Client: The target is the lantibiotic transport ATP-binding protein from Streptomyces iranensis: MLPGRTARHHLLALAACNGIPRGRVAEVLAEVGLESVARRRAGTYSLGMRQRLGIAAALLGHPPVLVFDEPLNGLDPASAADG

The starting binder is: PPSSYPAYKVFSDAEPVPLGDFKNAEVEAYVKDGRLIIFIRARDIEKAIEEVKRYLRSQGYHDIVFIDSEGEVRRL

Modelled complex:
Amino acid sequence: MLPGRTARHHLLALAACNGIPRGRVAEVLAEVGLESVARRRAGTYSLGMRQRLGIAAALLGHPPVLVFDEPLNGLDPASAADG
Amino acid sequence: PPSSYPAYKVFSDAEPVPLGDFKNAEVEAYVKDGRLIIFIRARDIEKAIEEVKRYLRSQGYHDIVFIDSEGEVRRL
């Protein structure tokens, strides 16, 4: 995602590329709680905001199955990795 | 939900369902609006994804979307 793009613009671009109506973008932003920050540039997003944006992007196409990688004990996934 | 992971809050009203036991993962599953929502906790996430994907496909599930802990999305 381009760093100067907002969450709203990012999702609108994805929706357009997949033939998804514009109204779906507002729905997924509301579902993930990003409405109030949807017009901020994505480069300013915290990790939690980026995670919510990913969920919104995944929800656009009404997928029947969603699978999430939950970090162990709330740790950064990179720091949870081992050999 | 006790976890701060955002997906638990987004799907806080989803109904828990049993999915089975997995060798490479702890798995919690939920249903909301006809959608299956699965959380994986694993030391080796790639092995866990392969095991869970294989199980889901054997049960007739296709079009599986994976979201990593960074919010990056990929189709399984």

Consultant: Every structure and effect here comes from computer prediction rather than measurement.

Client: The first design has proline in place of Ala7, arginine in place of Ser69 and proline in place of Val73. On the target, helical Ala7 touches Phe68, loop residue Ser69 meets Gln51 and Pro71, and strand residue Val73 contacts Gly54 and Ala58. Does this variant bind less well?

Consultant: No, it is predicted to bind better and becomes the working design. Pro7 also reaches the target's Ile55, Arg69 adds a salt bridge to its Asp69, and Pro73 makes only faint contact. Extra nonpolar packing may help, but the swaps come together, so none earns the credit alone.

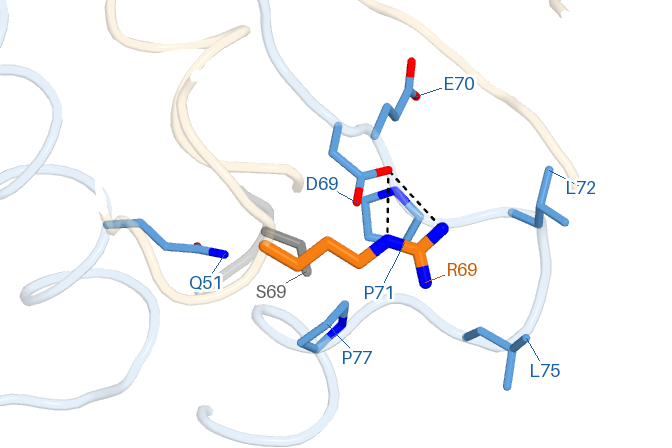
Arginine (orange) in place of Ser69 (gray), near the target's Gln51, Asp69 and Pro71 (blue). These views use one predicted model apiece and draw its polar contacts as dashes; only those that persist from model to model count as bonds in the text.

Client: Take methionine in place of Phe11, histidine in place of Glu70 and methionine in place of Pro73. Phe11, in the first helix, rests against the target's Ile55, Leu66 and Phe68, while the other two only graze the target. Would this bind less well?

Consultant: Yes, far less well in the prediction. Met11 finds no stable contact, His70 remains peripheral, and Met73 touches the target's Ala58. Losing the ring from that hydrophobic patch is a plausible cause, though it isn't tested separately.

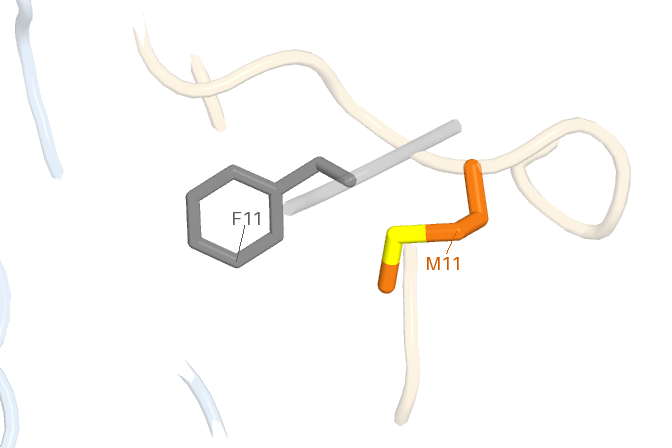
Methionine in place of Phe11, with the old binder overlaid on the new pose.

Client: Loop residue Tyr5 lies against the target's Glu70 and Pro71 and hydrogen-bonds to its Asp69 backbone. How does binding shift, if at all, with aspartate in place of Tyr5?

Consultant: Predicted binding shifts downward. Asp5 has no lasting contact, and the binder's Pro7 loses its packing too. A short acid probably cannot replace the ring's reach and surface, especially beside acidic target residues.

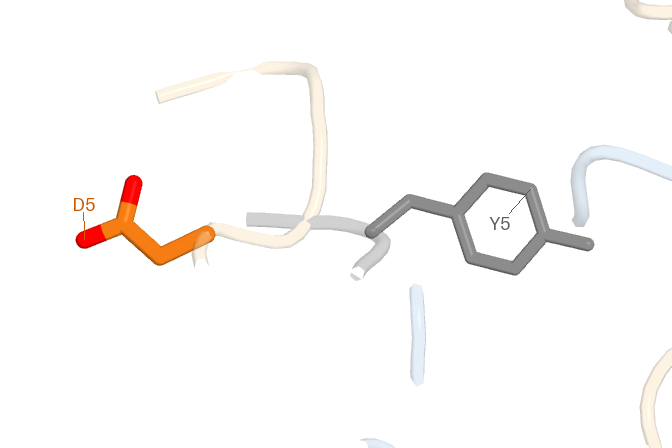
Aspartate in place of Tyr5, with the old binder superimposed on the new pose.

Client: Arg41, on the second strand, forms a salt bridge with the target's Glu70. With glutamine in place of Arg41, would the binder lose grip?

Consultant: No, its modelled grip stays about the same. Gln41 hydrogen-bonds to that glutamate and touches the target's Leu72, so the charge seems dispensable. The working design keeps arginine.

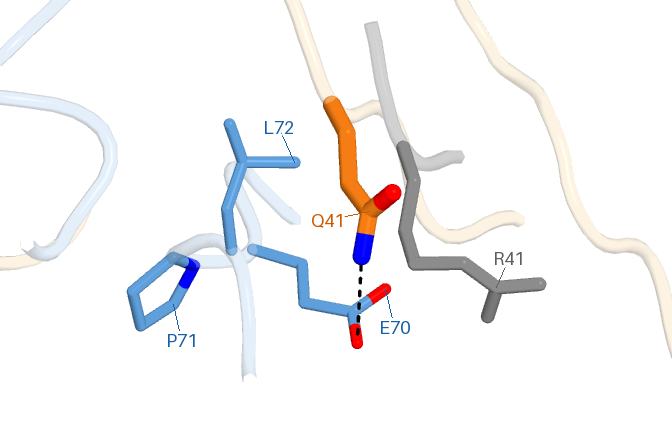
Glutamine in place of Arg41, beside the target's Glu70, Pro71 and Leu72.

Client: Suppose serine were back in place of Arg69, which pairs with the target's Asp69. Would this become a poorer binder?

Consultant: No, it is expected to be about as good. The salt bridge goes, but Ser69 still touches the target's Pro71 and bonds through its backbone to Gln51. That suggests the earlier gain owes more to one or both prolines. Arg69 stays.

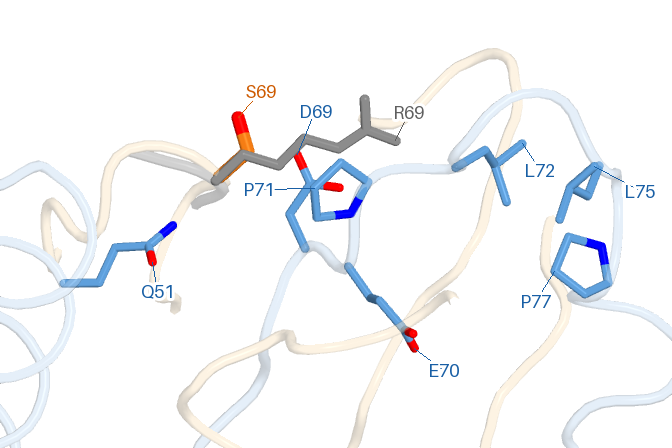
Serine in place of Arg69, near the target's Gln51, Asp69 and Pro71.

Client: Asp68, on the third strand, only brushes the target's Asp69. Would serine in place of Asp68 tighten or loosen the grip?

Consultant: Neither, by the prediction. Ser68 is just as marginal, so any repulsion between the acids probably matters little. The swap isn't kept.

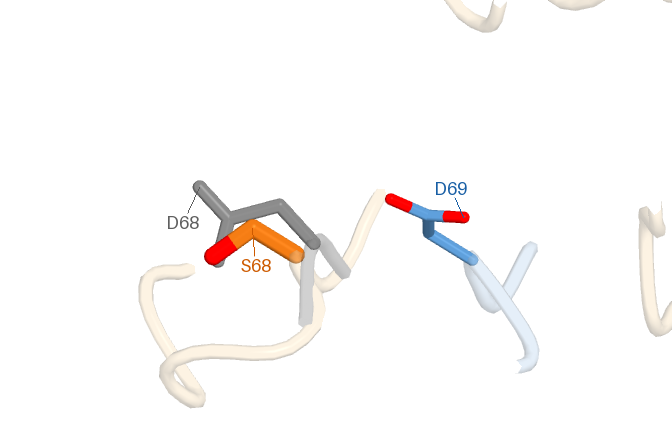
Serine in place of Asp68, beside the target's Asp69.

Client: Leu36, on the second strand, touches the target's Val65 and makes backbone hydrogen bonds with its Pro64 and Leu66. Does phenylalanine in place of Leu36 weaken binding?

Consultant: No, computed binding is about as good. Phe36 keeps the same contacts, presumably because strand pairing depends on the backbone and either hydrophobic side chain can cover the valine. Leucine remains.

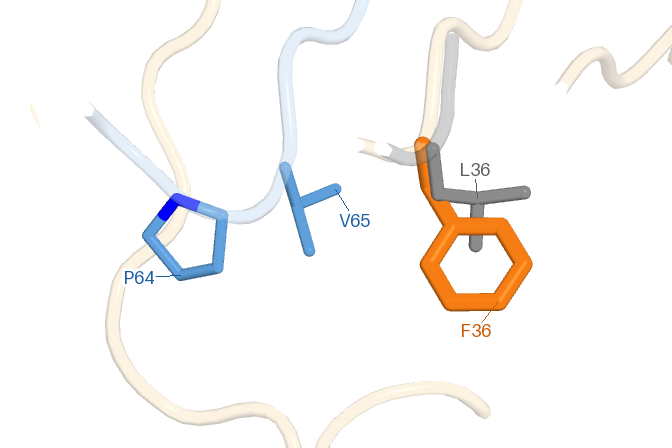
Phenylalanine in place of Leu36, next to the target's Pro64 and Val65.

Client: Consider phenylalanine in place of Tyr5, leucine in place of Ala42 and serine in place of Ile45. Tyr5 bonds to the target's Asp69 backbone, Ala42 grazes its Leu72 from a loop, and Ile45 leans on its Asp69 from the second helix. Would this bind less well?

Consultant: Yes, the prediction is much worse. Phe5 moves to the target's Gly74 and Ala80, Leu42 skims Asp69, and Ser45 loses contact. The missing tyrosine hydroxyl and the lost isoleucine bulk could each contribute.

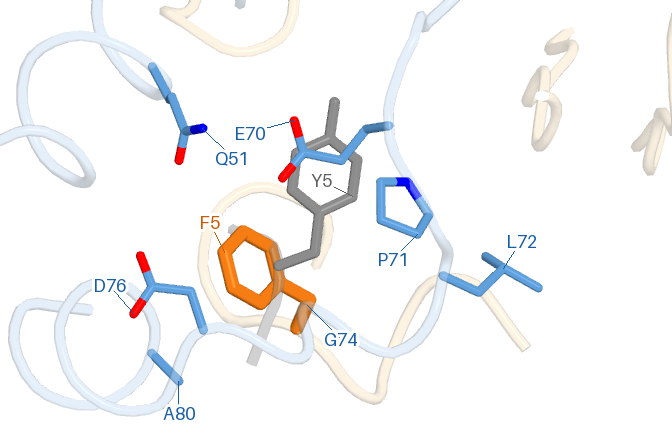
Phenylalanine in place of Tyr5, with the target's Glu70, Pro71, Gly74 and Ala80.

Client: Val10, in the first helix, sits against the target's Val32 and Ile55. How does binding shift with asparagine in place of Val10?

Consultant: Downward, as modelled. Asn10 holds no consistent contact, and the binder's Tyr8 loses its hydrogen bond to the target's Glu70. A polar amide likely suits this greasy patch poorly, unsettling the helix's fit.

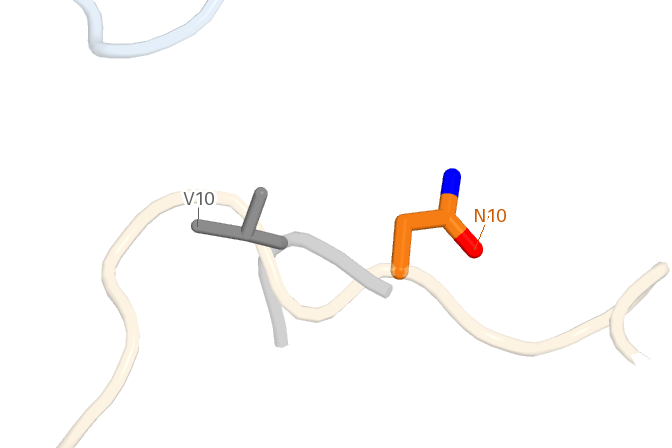
Asparagine in place of Val10, with the old binder overlaid on the new pose.

Client: Leu56, in the second helix, lightly touches the target's Val65 and Val67. Would methionine in place of Leu56 cost any grip?

Consultant: No, the predicted grip is much the same. Met56 only skims the first of those valines, so this looks like a neutral exchange at the interface's fringe. It isn't adopted.

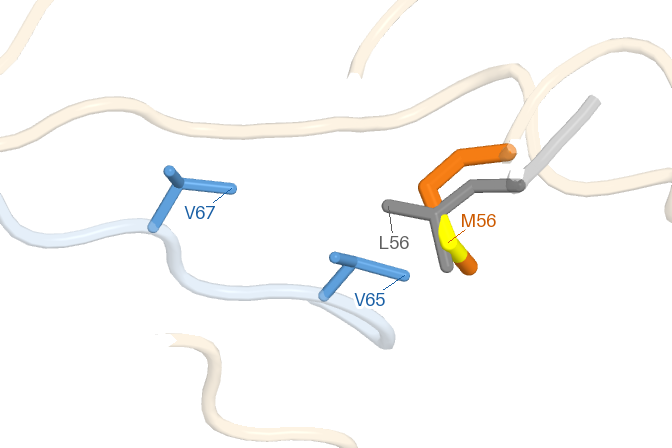
Methionine in place of Leu56, near the target's Val65 and Val67.

Client: Suppose we have leucine in place of Phe39, leucine in place of Arg41 and arginine in place of Phe66. On the target, these strand residues respectively contact Phe68, Glu70, and Val67 with Asp69. Is this a poorer binder?

Consultant: No, it is predicted to be about as good. Leu39 still meets the target's Phe68, and Leu41 touches its Glu70 and Leu72. Arg66 pairs with its Asp69, while the binder's Arg69 loses that salt bridge. Gains and losses may cancel, and the working design stands.

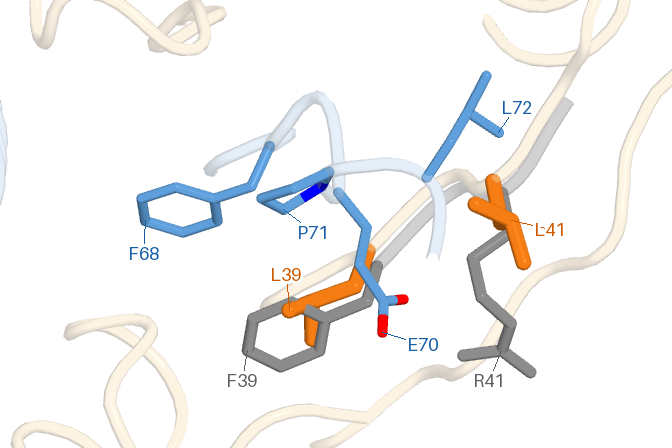
Leucine in place of both Arg41 and Phe39, near the target's Phe68, Glu70 and Leu72.

Client: Arg35, on the second strand, touches the target's Leu59, Pro64 and Leu66 and bonds to its Pro63 backbone. It pairs with the target's Glu31 but also lies near its positive Arg24. Would leucine in place of Arg35 tighten or loosen the grip?

Consultant: Tighten it, the prediction says, and this becomes the working design. Leu35 nestles against the target's Pro64, Val65 and Leu66. Matching that nonpolar surface and removing the like-charge encounter probably outweigh the lost polar bonds.

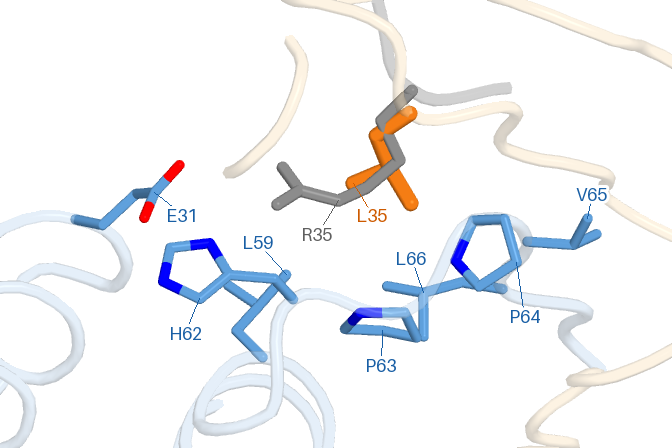
Leucine in place of Arg35, with the target's Glu31, Leu59, Pro64, Val65 and Leu66.

Client: Tyr5 now rests on the target's stretch from Phe68 to Pro71, retaining its hydrogen bond. With leucine in place of Tyr5, does the design bind less well?

Consultant: Yes, less well in the model. Leu5 makes no steady contact, and the binder's Pro7 and Tyr8 lose interactions, as with aspartate. Hydrophobicity alone seems insufficient here, and tyrosine's ring and hydroxyl may together anchor the neighboring helix.

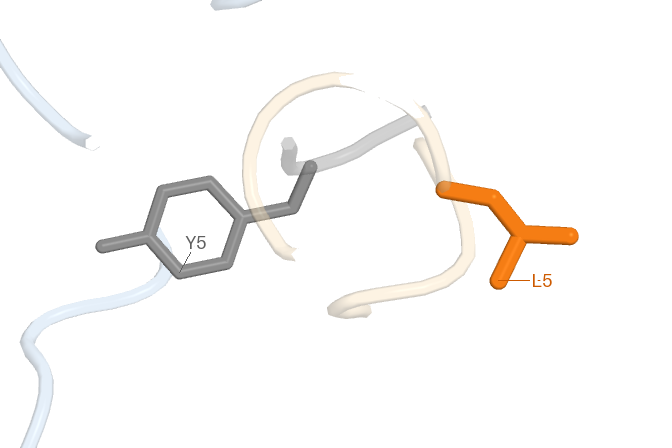
Leucine in place of Tyr5, with the old binder superimposed on the new pose.

Client: Lys32, on the first strand, has no regular contact with the target. Would arginine in place of Lys32 make it bind less well?

Consultant: No, predicted binding is about equal. Arg32 gains a salt bridge to the target's Glu31, but a pair at the edge may be too exposed to water to add much. Lysine stays.

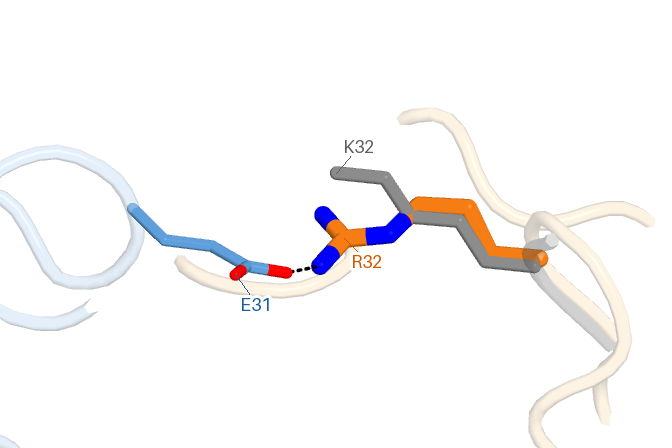
Arginine in place of Lys32, beside the target's Glu31.

Client: How does binding shift with histidine in place of Leu35, which covers the target's Pro64, Val65 and Leu66?

Consultant: Sharply downward, by the prediction. His35 hydrogen-bonds to the target's Pro63 backbone but gives up that packing. Arginine's long chain and leucine both cover some of this nonpolar surface, which the polar ring apparently cannot do.

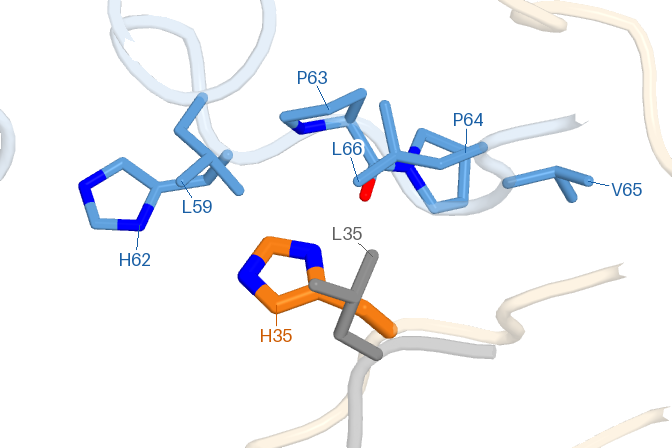
Histidine in place of Leu35, near the target's Pro63, Pro64, Val65 and Leu66.

Client: Phe39 lies against the target's Phe68. With just leucine in place of Phe39, would the binder lose grip?

Consultant: No, its expected grip is about the same. Leu39 keeps the contact, suggesting that nonpolar bulk suffices without a ring. The swap isn't carried forward.

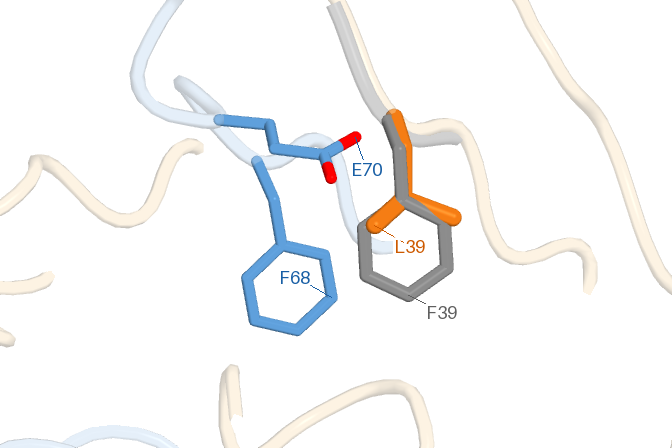
Leucine in place of Phe39, near the target's Phe68 and Glu70.

Client: Which design comes out best?

Consultant: The one carrying Pro7, Arg69, Pro73 and Leu35, which is predicted to bind far better than the start: PPSSYPPYKVFSDAEPVPLGDFKNAEVEAYVKDGLLIIFIRARDIEKAIEEVKRYLRSQGYHDIVFIDREGEPRRL

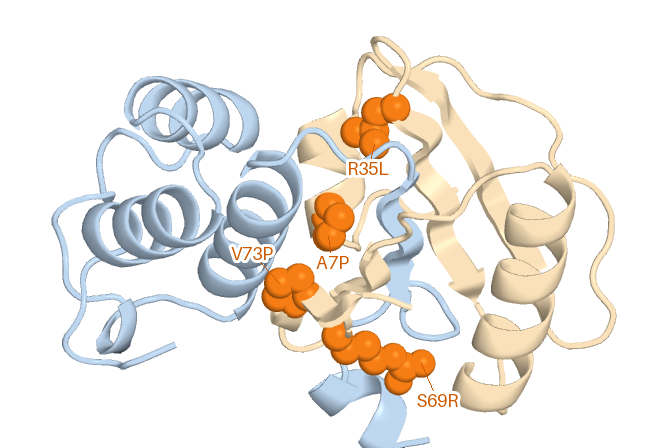
The final complex, with the target pale blue, the binder pale orange and the changed side chains as orange spheres.

Client: What does this target want from a binder?

Consultant: The predictions favor backbone pairing with the target's stretch from Pro64 to Glu70, supplied by the binder's Leu36, Ile38 and Ile40 on one strand and Val65 and Ile67 on another. Around that, they favor tyrosine at binder position 5, leucine at 35, and a nonpolar helix face, with Pro7, Val10 and probably Phe11, against the target's Ile55 and its neighbors.

Binder positions 36 and 39 accept leucine or phenylalanine, and 41 and 69 need no charge. The predictions argue against replacing Tyr5, putting polar side chains at 10 or 35, or relying on peripheral salt bridges to improve the grip.